Student: The target is a bacterial corrinoid adenosyltransferase, or possibly one domain of it: MKIYTRKGDTGETGLIGGTRVPKSALRVEACGEVDELSAVLGWIVTKLTDESIRQDLLQIQRDLFAVGAQLADPRSGSGTGPTGHVEQKPVPDPDRGAEKAGLTEGRVRELEGMIDRCDTALSPLRAFILPGGSEGGALFHLARAVCRRAERRMVALSLDEPLSPLLIPYMNRLSDLLFTLARAVNREAGVEEIPW

The starting design is an 83-residue minibinder: SSGVRYSKEEAVEFIKLFLENTNMMSALARDLAGISKEEAVEILEEVVIGSGVGPYTPEEIREVSEKIFEAVEEERQRRLRAQ

In silico complex, binder last:
Amino acid sequence: MKIYTRKGDTGETGLIGGTRVPKSALRVEACGEVDELSAVLGWIVTKLTDESIRQDLLQIQRDLFAVGAQLADPRSGSGTGPTGHVEQKPVPDPDRGAEKAGLTEGRVRELEGMIDRCDTALSPLRAFILPGGSEGGALFHLARAVCRRAERRMVALSLDEPLSPLLIPYMNRLSDLLFTLARAVNREAGVEEIPW
Amino acid sequence: SSGVRYSKEEAVEFIKLFLENTNMMSALARDLAGISKEEAVEILEEVVIGSGVGPYTPEEIREVSEKIFEAVEEERQRRLRAQ
Repeated sequence: MKIYTRKGDTGETGLIGGTRVPKSALRVEACGEVDELSAVLGWIVTKLTDESIRQDLLQIQRDLFAVGAQLADPRSGSGTGPTGHVEQKPVPDPDRGAEKAGLTEGRVRELEGMIDRCDTALSPLRAFILPGGSEGGALFHLARAVCRRAERRMVALSLDEPLSPLLIPYMNRLSDLLFTLARAVNREAGVEEIPW
Repeated sequence: SSGVRYSKEEAVEFIKLFLENTNMMSALARDLAGISKEEAVEILEEVVIGSGVGPYTPEEIREVSEKIFEAVEEERQRRLRAQ
């Protein structure tokens, strides 16, 4: 058996029609994936009764807006763009709010904290599990898959454009949180996870 | 050839890829951190059997599971360095 270890660097397995995808298309695709993820989270928010989790997801949607904004600005990854050079005592843009200063390392650590707190009630995995369960569990697994697709698009973009060093780690941790939340919601609903 | 579909090395690669693609590698790194290596490997044997990469002897399942344990430990160390 030949192991398919990577995209066809020769172009035989990774190219469609022999045409390279423009950088602007990769950037637009990455932005679109982040927007789709935020929409899925919005859907989940309508299904939740736990106010703490609802507020966490709303904050994550705000984080994703910041992620999308940084993806839309090709200069954001260099740290020298308009937001990276601050004149003396600048006033935050009121239409964007002072709290929209961008994604911080504190947000990645908060995702990790949420994972840790959810994990305390979960049993160790003993099998590959089917994505699904309760409605909430299934939606969180959908969000997880969409989040991973968004991360892959950011990685592809990062091969050609500098990105803020926080974007990919944030998306990676977010997908882990969404996996953990899917399991936690299923447990709370009394729904057993189905092994392969 | 003999029709070997999955060597033990190929099985390790396939299982690692699937665990990574489904967020299970990260979950296992957290789940297994608080237990002995022997207990962790026994859990991973269940994962290896359920993956369908076989058939293997019990010894072969243990060998594959120990290599998966190494990957899980690498993931745990990566997470600790990132904190």

Where do they meet?

Tutor: All the structures and binding effects here are computed predictions, not measurements. The target offers a loop running from Pro124 to Ile129, including Leu125, Arg126 and Phe128, beside helices bearing Asp119, Arg144, Arg148, Ser175, Asp176 and Phe179. The site thus mixes hydrophobic surface with charges of both signs. The binder meets it with four helices and the loop between the first two.

Student: Taking that design as the baseline, what do Met24→Gln and Arg30→Leu do?

Tutor: Together they are predicted to diminish binding. In binder helix 2, Met24 rests against target Leu125, Phe128 and Phe179, while Arg30 touches target Ile115 and forms a salt bridge with Asp119. The mutant cannot be placed reliably. Added polarity on a hydrophobic patch or the lost charge could be responsible.

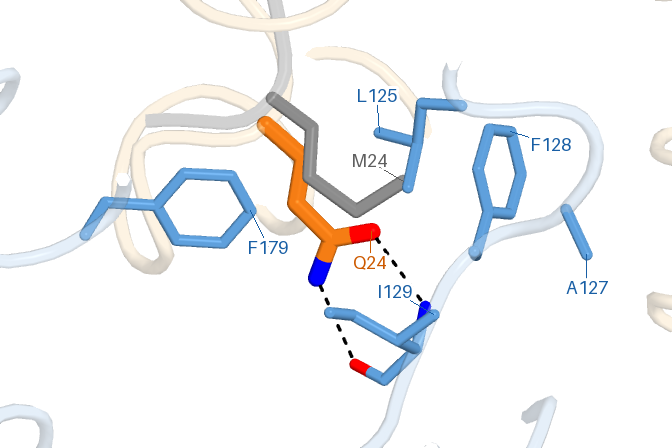
Met24→Gln is shown near target Leu125, Phe128 and Phe179, with the old side chain gray, the new one orange and target residues blue. The close-ups each come from a single predicted structure, whose polar contacts are dashed; the text counts only contacts that most of the models share.

Student: What about Asp31→Gln?

Tutor: This swap is predicted to boost binding, and it joins the baseline. Asp31, in binder helix 2, holds a negative charge close to target Asp119. Neutral glutamine keeps both the contact with target Pro124 and the hydrogen bond to the Leu125 backbone, so relief of repulsion is the likely benefit.

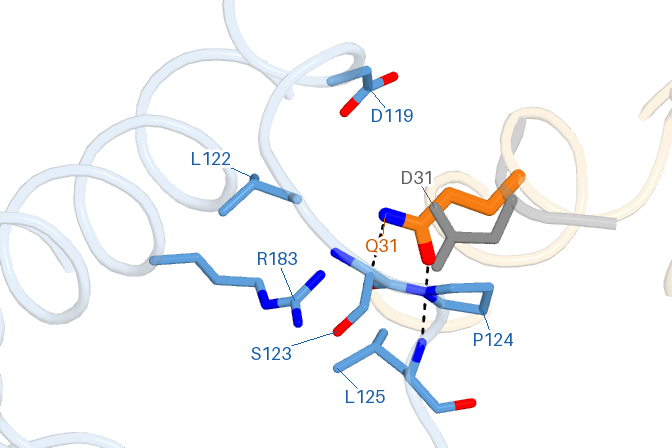
Asp31→Gln is shown with target Asp119, Pro124 and Leu125.

Student: How does Phe18→Glu fare?

Tutor: It comes out ahead in the prediction and is carried forward. In the baseline, this helix 1 phenylalanine lies against target Phe128. Glutamate touches both Phe128 and Trp196, and binder Gln31 gains packing against target Leu125. Those additions may help, though they don't fully explain why a charged residue should outdo an aromatic one here.

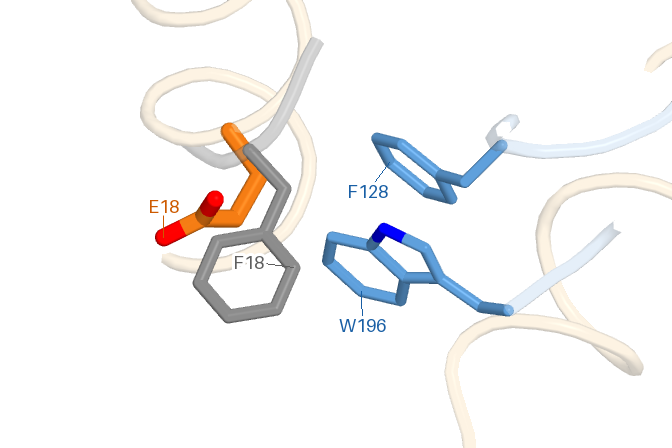
Phe18→Glu appears beside target Phe128 and Trp196.

Student: And Glu46→Pro?

Tutor: Predicted binding is essentially unchanged, so the baseline stays. Glu46, in binder helix 3, lies along target Arg126 and forms a salt bridge with it, whereas proline only grazes it. That bridge seems dispensable, and even proline, which often disrupts helices, is tolerated.

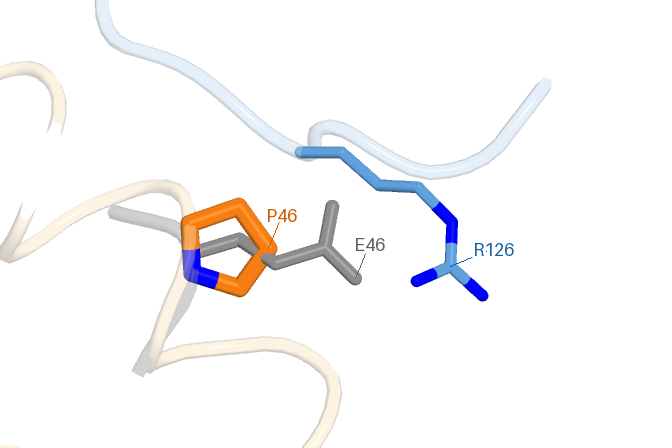
Glu46→Pro is drawn next to target Arg126.

Student: What happens with Val47→Lys plus Arg79→His?

Tutor: The pair is predicted to destabilize the complex severely. Binder Val47, in helix 3, nestles against target Arg126 and Phe128. Binder Arg79, in helix 4, pairs with target Asp176 but also sits near positive Arg173. No trustworthy pose emerges for the mutant. Lysine might be repelled by Arg126, but this mutant alone cannot separate the swaps.

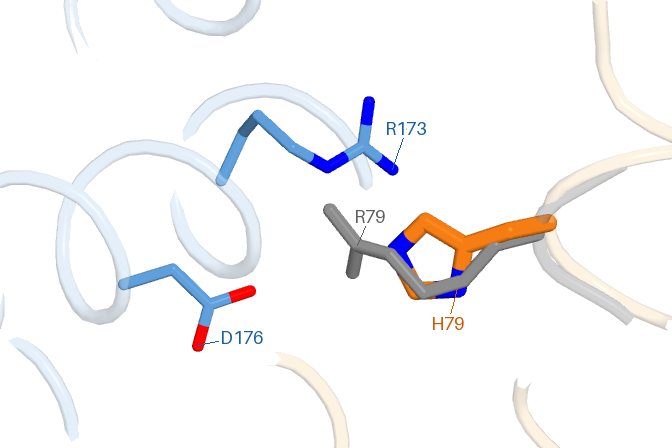
Arg79→His is laid onto the baseline pose near target Arg173 and Asp176.

Student: What does Asn23→Leu do?

Tutor: It comes out far behind in the prediction. From the loop between binder helices 1 and 2, Asn23 hydrogen-bonds to target Arg144, Ser175 and Asp176 and touches Phe179. Leucine still fits against much of this surface but makes none of those bonds, probably leaving polar target groups unsatisfied. Contacts also shift at binder Met24 and Gln31.

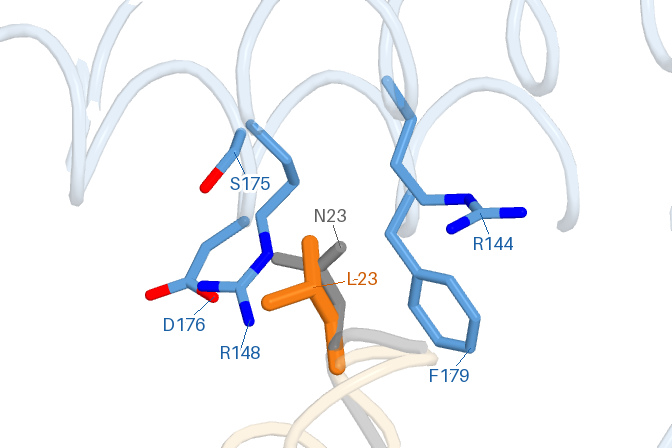
Asn23→Leu is shown among target Arg144, Arg148, Ser175, Asp176 and Phe179.

Student: How about Glu20→Asp?

Tutor: The prediction puts it level with the baseline, which keeps Glu20. Either residue in binder helix 1 hydrogen-bonds through its backbone to target Arg148. Aspartate adds a salt bridge to that arginine, with no evident benefit.

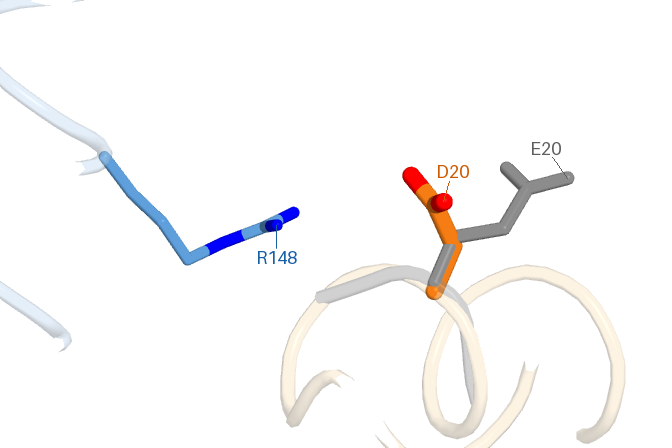
Glu20→Asp appears with target Arg148.

Student: And Asn23→Ile?

Tutor: This is predicted to diminish binding sharply. Isoleucine touches target Arg144, Arg148, Ser175, Asp176 and Phe179, yet asparagine's hydrogen bonds are gone. As with leucine, broader packing apparently cannot replace well-matched polar contacts.

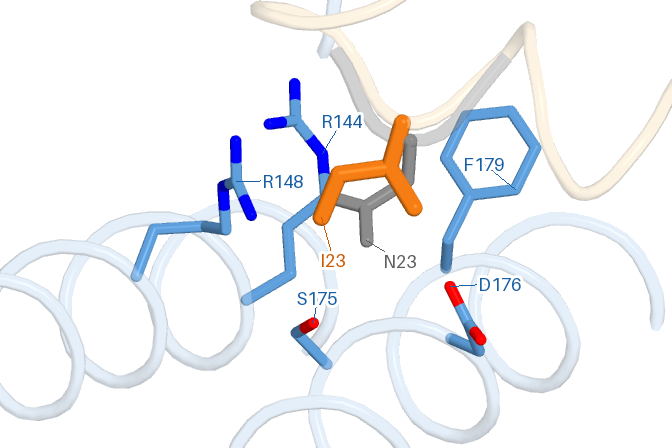
Asn23→Ile is drawn amid target Arg144, Arg148, Ser175, Asp176 and Phe179.

Student: What of Asn23→Glu with Arg30→Lys?

Tutor: That mutant falls far behind in the prediction. In the baseline, binder Asn23 has its hydrogen-bond network, while Arg30 touches target Ile115, bridges to Asp119 and hydrogen-bonds to Thr180. The mutant's placement is too uncertain to read contacts from. Glutamate could be repelled by target Asp176, and lysine offers fewer hydrogen-bonding directions than arginine, so either might contribute.

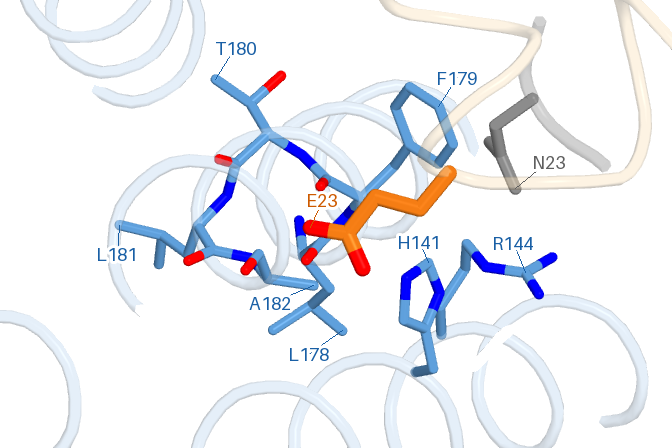
Asn23→Glu is overlaid on the baseline pose near target Arg144, Phe179 and Thr180.

Student: What does Arg79→His do by itself?

Tutor: It leaves predicted binding about where it was, and is not kept. Histidine makes no lasting target contact, giving up both the attraction to Asp176 and the repulsion from Arg173, which may offset each other. This points to Val47→Lys as the main problem in the earlier pair.

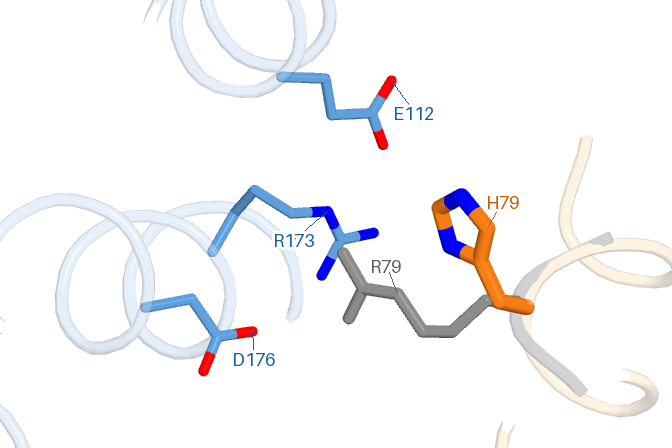
Arg79→His is shown with target Glu112, Arg173 and Asp176.

Student: How do Arg30→Met and Glu46→Ile fare together?

Tutor: They are predicted to destabilize the complex greatly, and no dependable pose results. Neither new side chain can form a salt bridge, as binder Arg30 does with target Asp119 and binder Glu46 with target Arg126. Since position 46 tolerates proline, losing Arg30 is the likelier cause, although no mutant changes it alone.

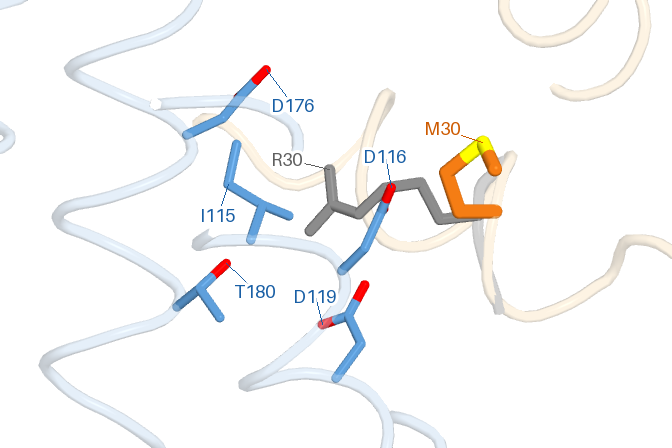
Arg30→Met is placed on the baseline pose beside target Ile115, Asp119 and Thr180.

Student: What about Met24→Trp?

Tutor: Tryptophan is predicted to diminish binding by a wide margin. It retains methionine's contacts with target Leu125, Phe128 and Phe179 and adds Ala127, while binder Gln31 loses its packing against Leu125. Perhaps the rigid ring crowds a space that flexible methionine fills comfortably, so being hydrophobic is not enough.

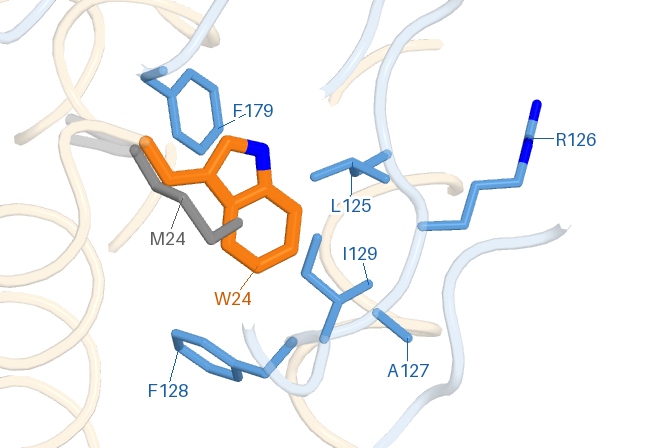
Met24→Trp appears among target Leu125, Ala127, Phe128 and Phe179.

Student: And Asn21→Glu with Gly50→Ser?

Tutor: These are predicted to stabilize the complex, and both enter the baseline. In binder helix 1, Glu21 keeps asparagine's backbone hydrogen bond to target Arg148, adds another to Arg144 and forms a salt bridge with Arg148. In helix 3, Gly50 only brushes target Trp196, whereas serine meets Ala127 and hydrogen-bonds to the Phe128 backbone. Binder Val47 also gains a backbone-to-backbone hydrogen bond with target Arg126. Charge pairing and a closer fit to the loop are both plausible reasons, and neither swap can take sole credit.

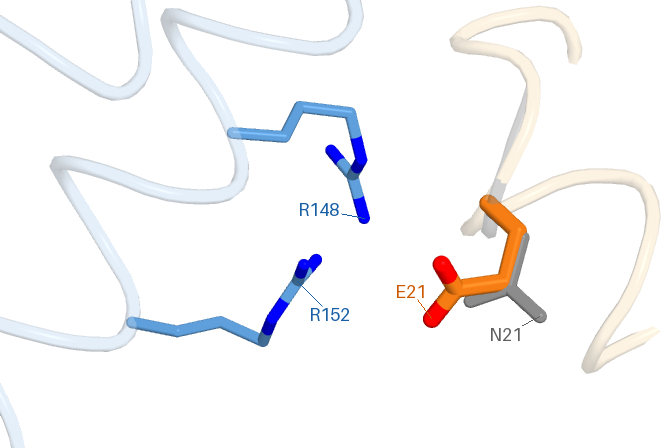
Asn21→Glu is shown near target Arg148 and Arg152.

Student: What follows from Glu18→Gln and Gln31→Ala?

Tutor: The mutant comes out far behind in the prediction, with no reliable placement. In the baseline, binder Glu18 contacts target Phe128 and Trp196, and binder Gln31 lies against target Pro124 and Leu125, hydrogen-bonding to the latter's backbone. Alanine's side chain could not make that bond, but removing the charge at position 18 may matter too.

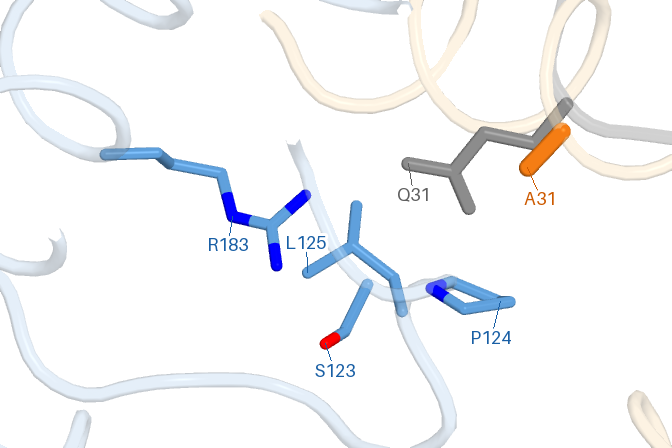
Gln31→Ala is laid onto the baseline pose by target Ser123, Pro124 and Leu125.

Student: How does Gln83→Arg do?

Tutor: It makes no appreciable difference to predicted binding, so Gln83 stays. This glutamine at the binder's C-terminus has no persistent target contact, while arginine forms salt bridges with target Glu112 and Asp116. Such pairs may be worth little at a mobile chain end, where water competes for the charges.

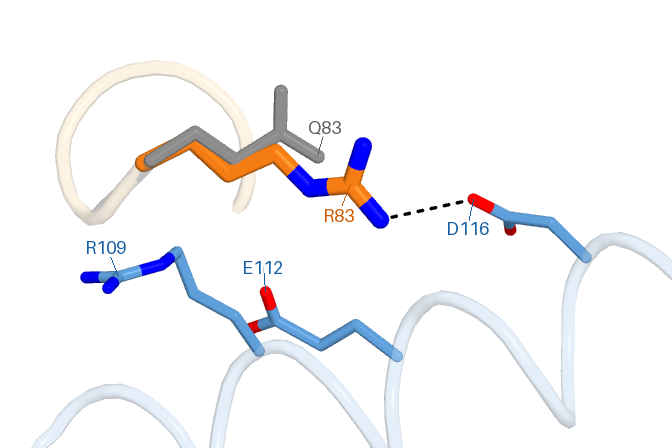
Gln83→Arg is drawn with target Arg109, Glu112 and Asp116.

Student: And Glu21→Asp?

Tutor: The two come out about even in the prediction, and Glu21 remains. The shorter aspartate preserves the salt bridge and backbone hydrogen bond to target Arg148 but loses the bond to Arg144, which suggests that bond adds little.

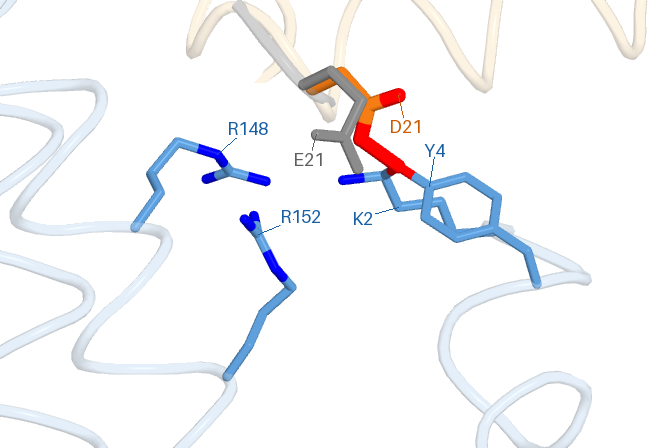
Glu21→Asp appears near target Lys2, Tyr4, Arg148 and Arg152.

Student: What does Arg79→Leu do?

Tutor: Predicted binding holds steady, and the swap is not adopted. Leucine loses the bridge to target Asp176 and has no regular target partner. Neighboring binder Arg78 now hydrogen-bonds to target Asn172 and sits near Arg173, as Arg79 does in the baseline. Like histidine, leucine suggests that position 79 contributes little overall.

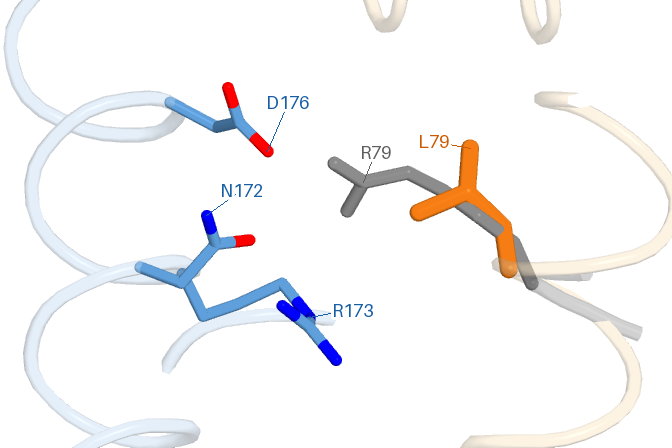
Arg79→Leu is shown beside target Asn172, Arg173 and Asp176.

Student: Which design ranks highest overall?

Tutor: The one carrying Phe18→Glu, Asn21→Glu, Asp31→Gln and Gly50→Ser. It comes out far ahead of the start in the prediction, with a confidently modelled interface.

Its sequence is: SSGVRYSKEEAVEFIKLELEETNMMSALARQLAGISKEEAVEILEEVVISSGVGPYTPEEIREVSEKIFEAVEEERQRRLRAQ

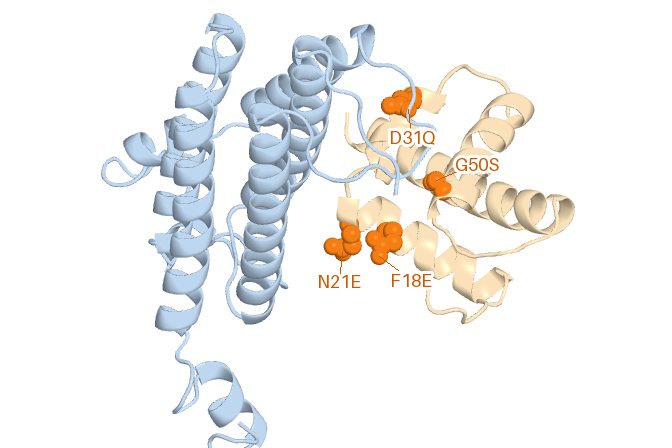
The whole final complex has the target in pale blue and the binder in pale orange, with side chains that differ from the start as orange spheres.

Student: So what does this target want from a binder?

Tutor: The predictions most clearly favor asparagine at binder position 23, hydrogen-bonding to target Arg144, Ser175 and Asp176, and methionine at 24, fitted against target Leu125, Phe128 and Phe179. They prefer neutral, polar glutamine at 31 and glutamate over phenylalanine at 18. With less certainty, because the evidence comes from paired swaps, they favor arginine at 30 facing target Asp119, compact hydrophobic valine at 47, and an acidic residue at 21 by target Arg148 together with serine at 50 along the target loop.

They argue against aliphatic side chains at binder position 23, a bulky ring at 24, a negative charge at 31 and probably a positive one at 47. Positions 20, 46, 79 and 83 look more forgiving, since gaining or losing a salt bridge there hardly moves predicted binding.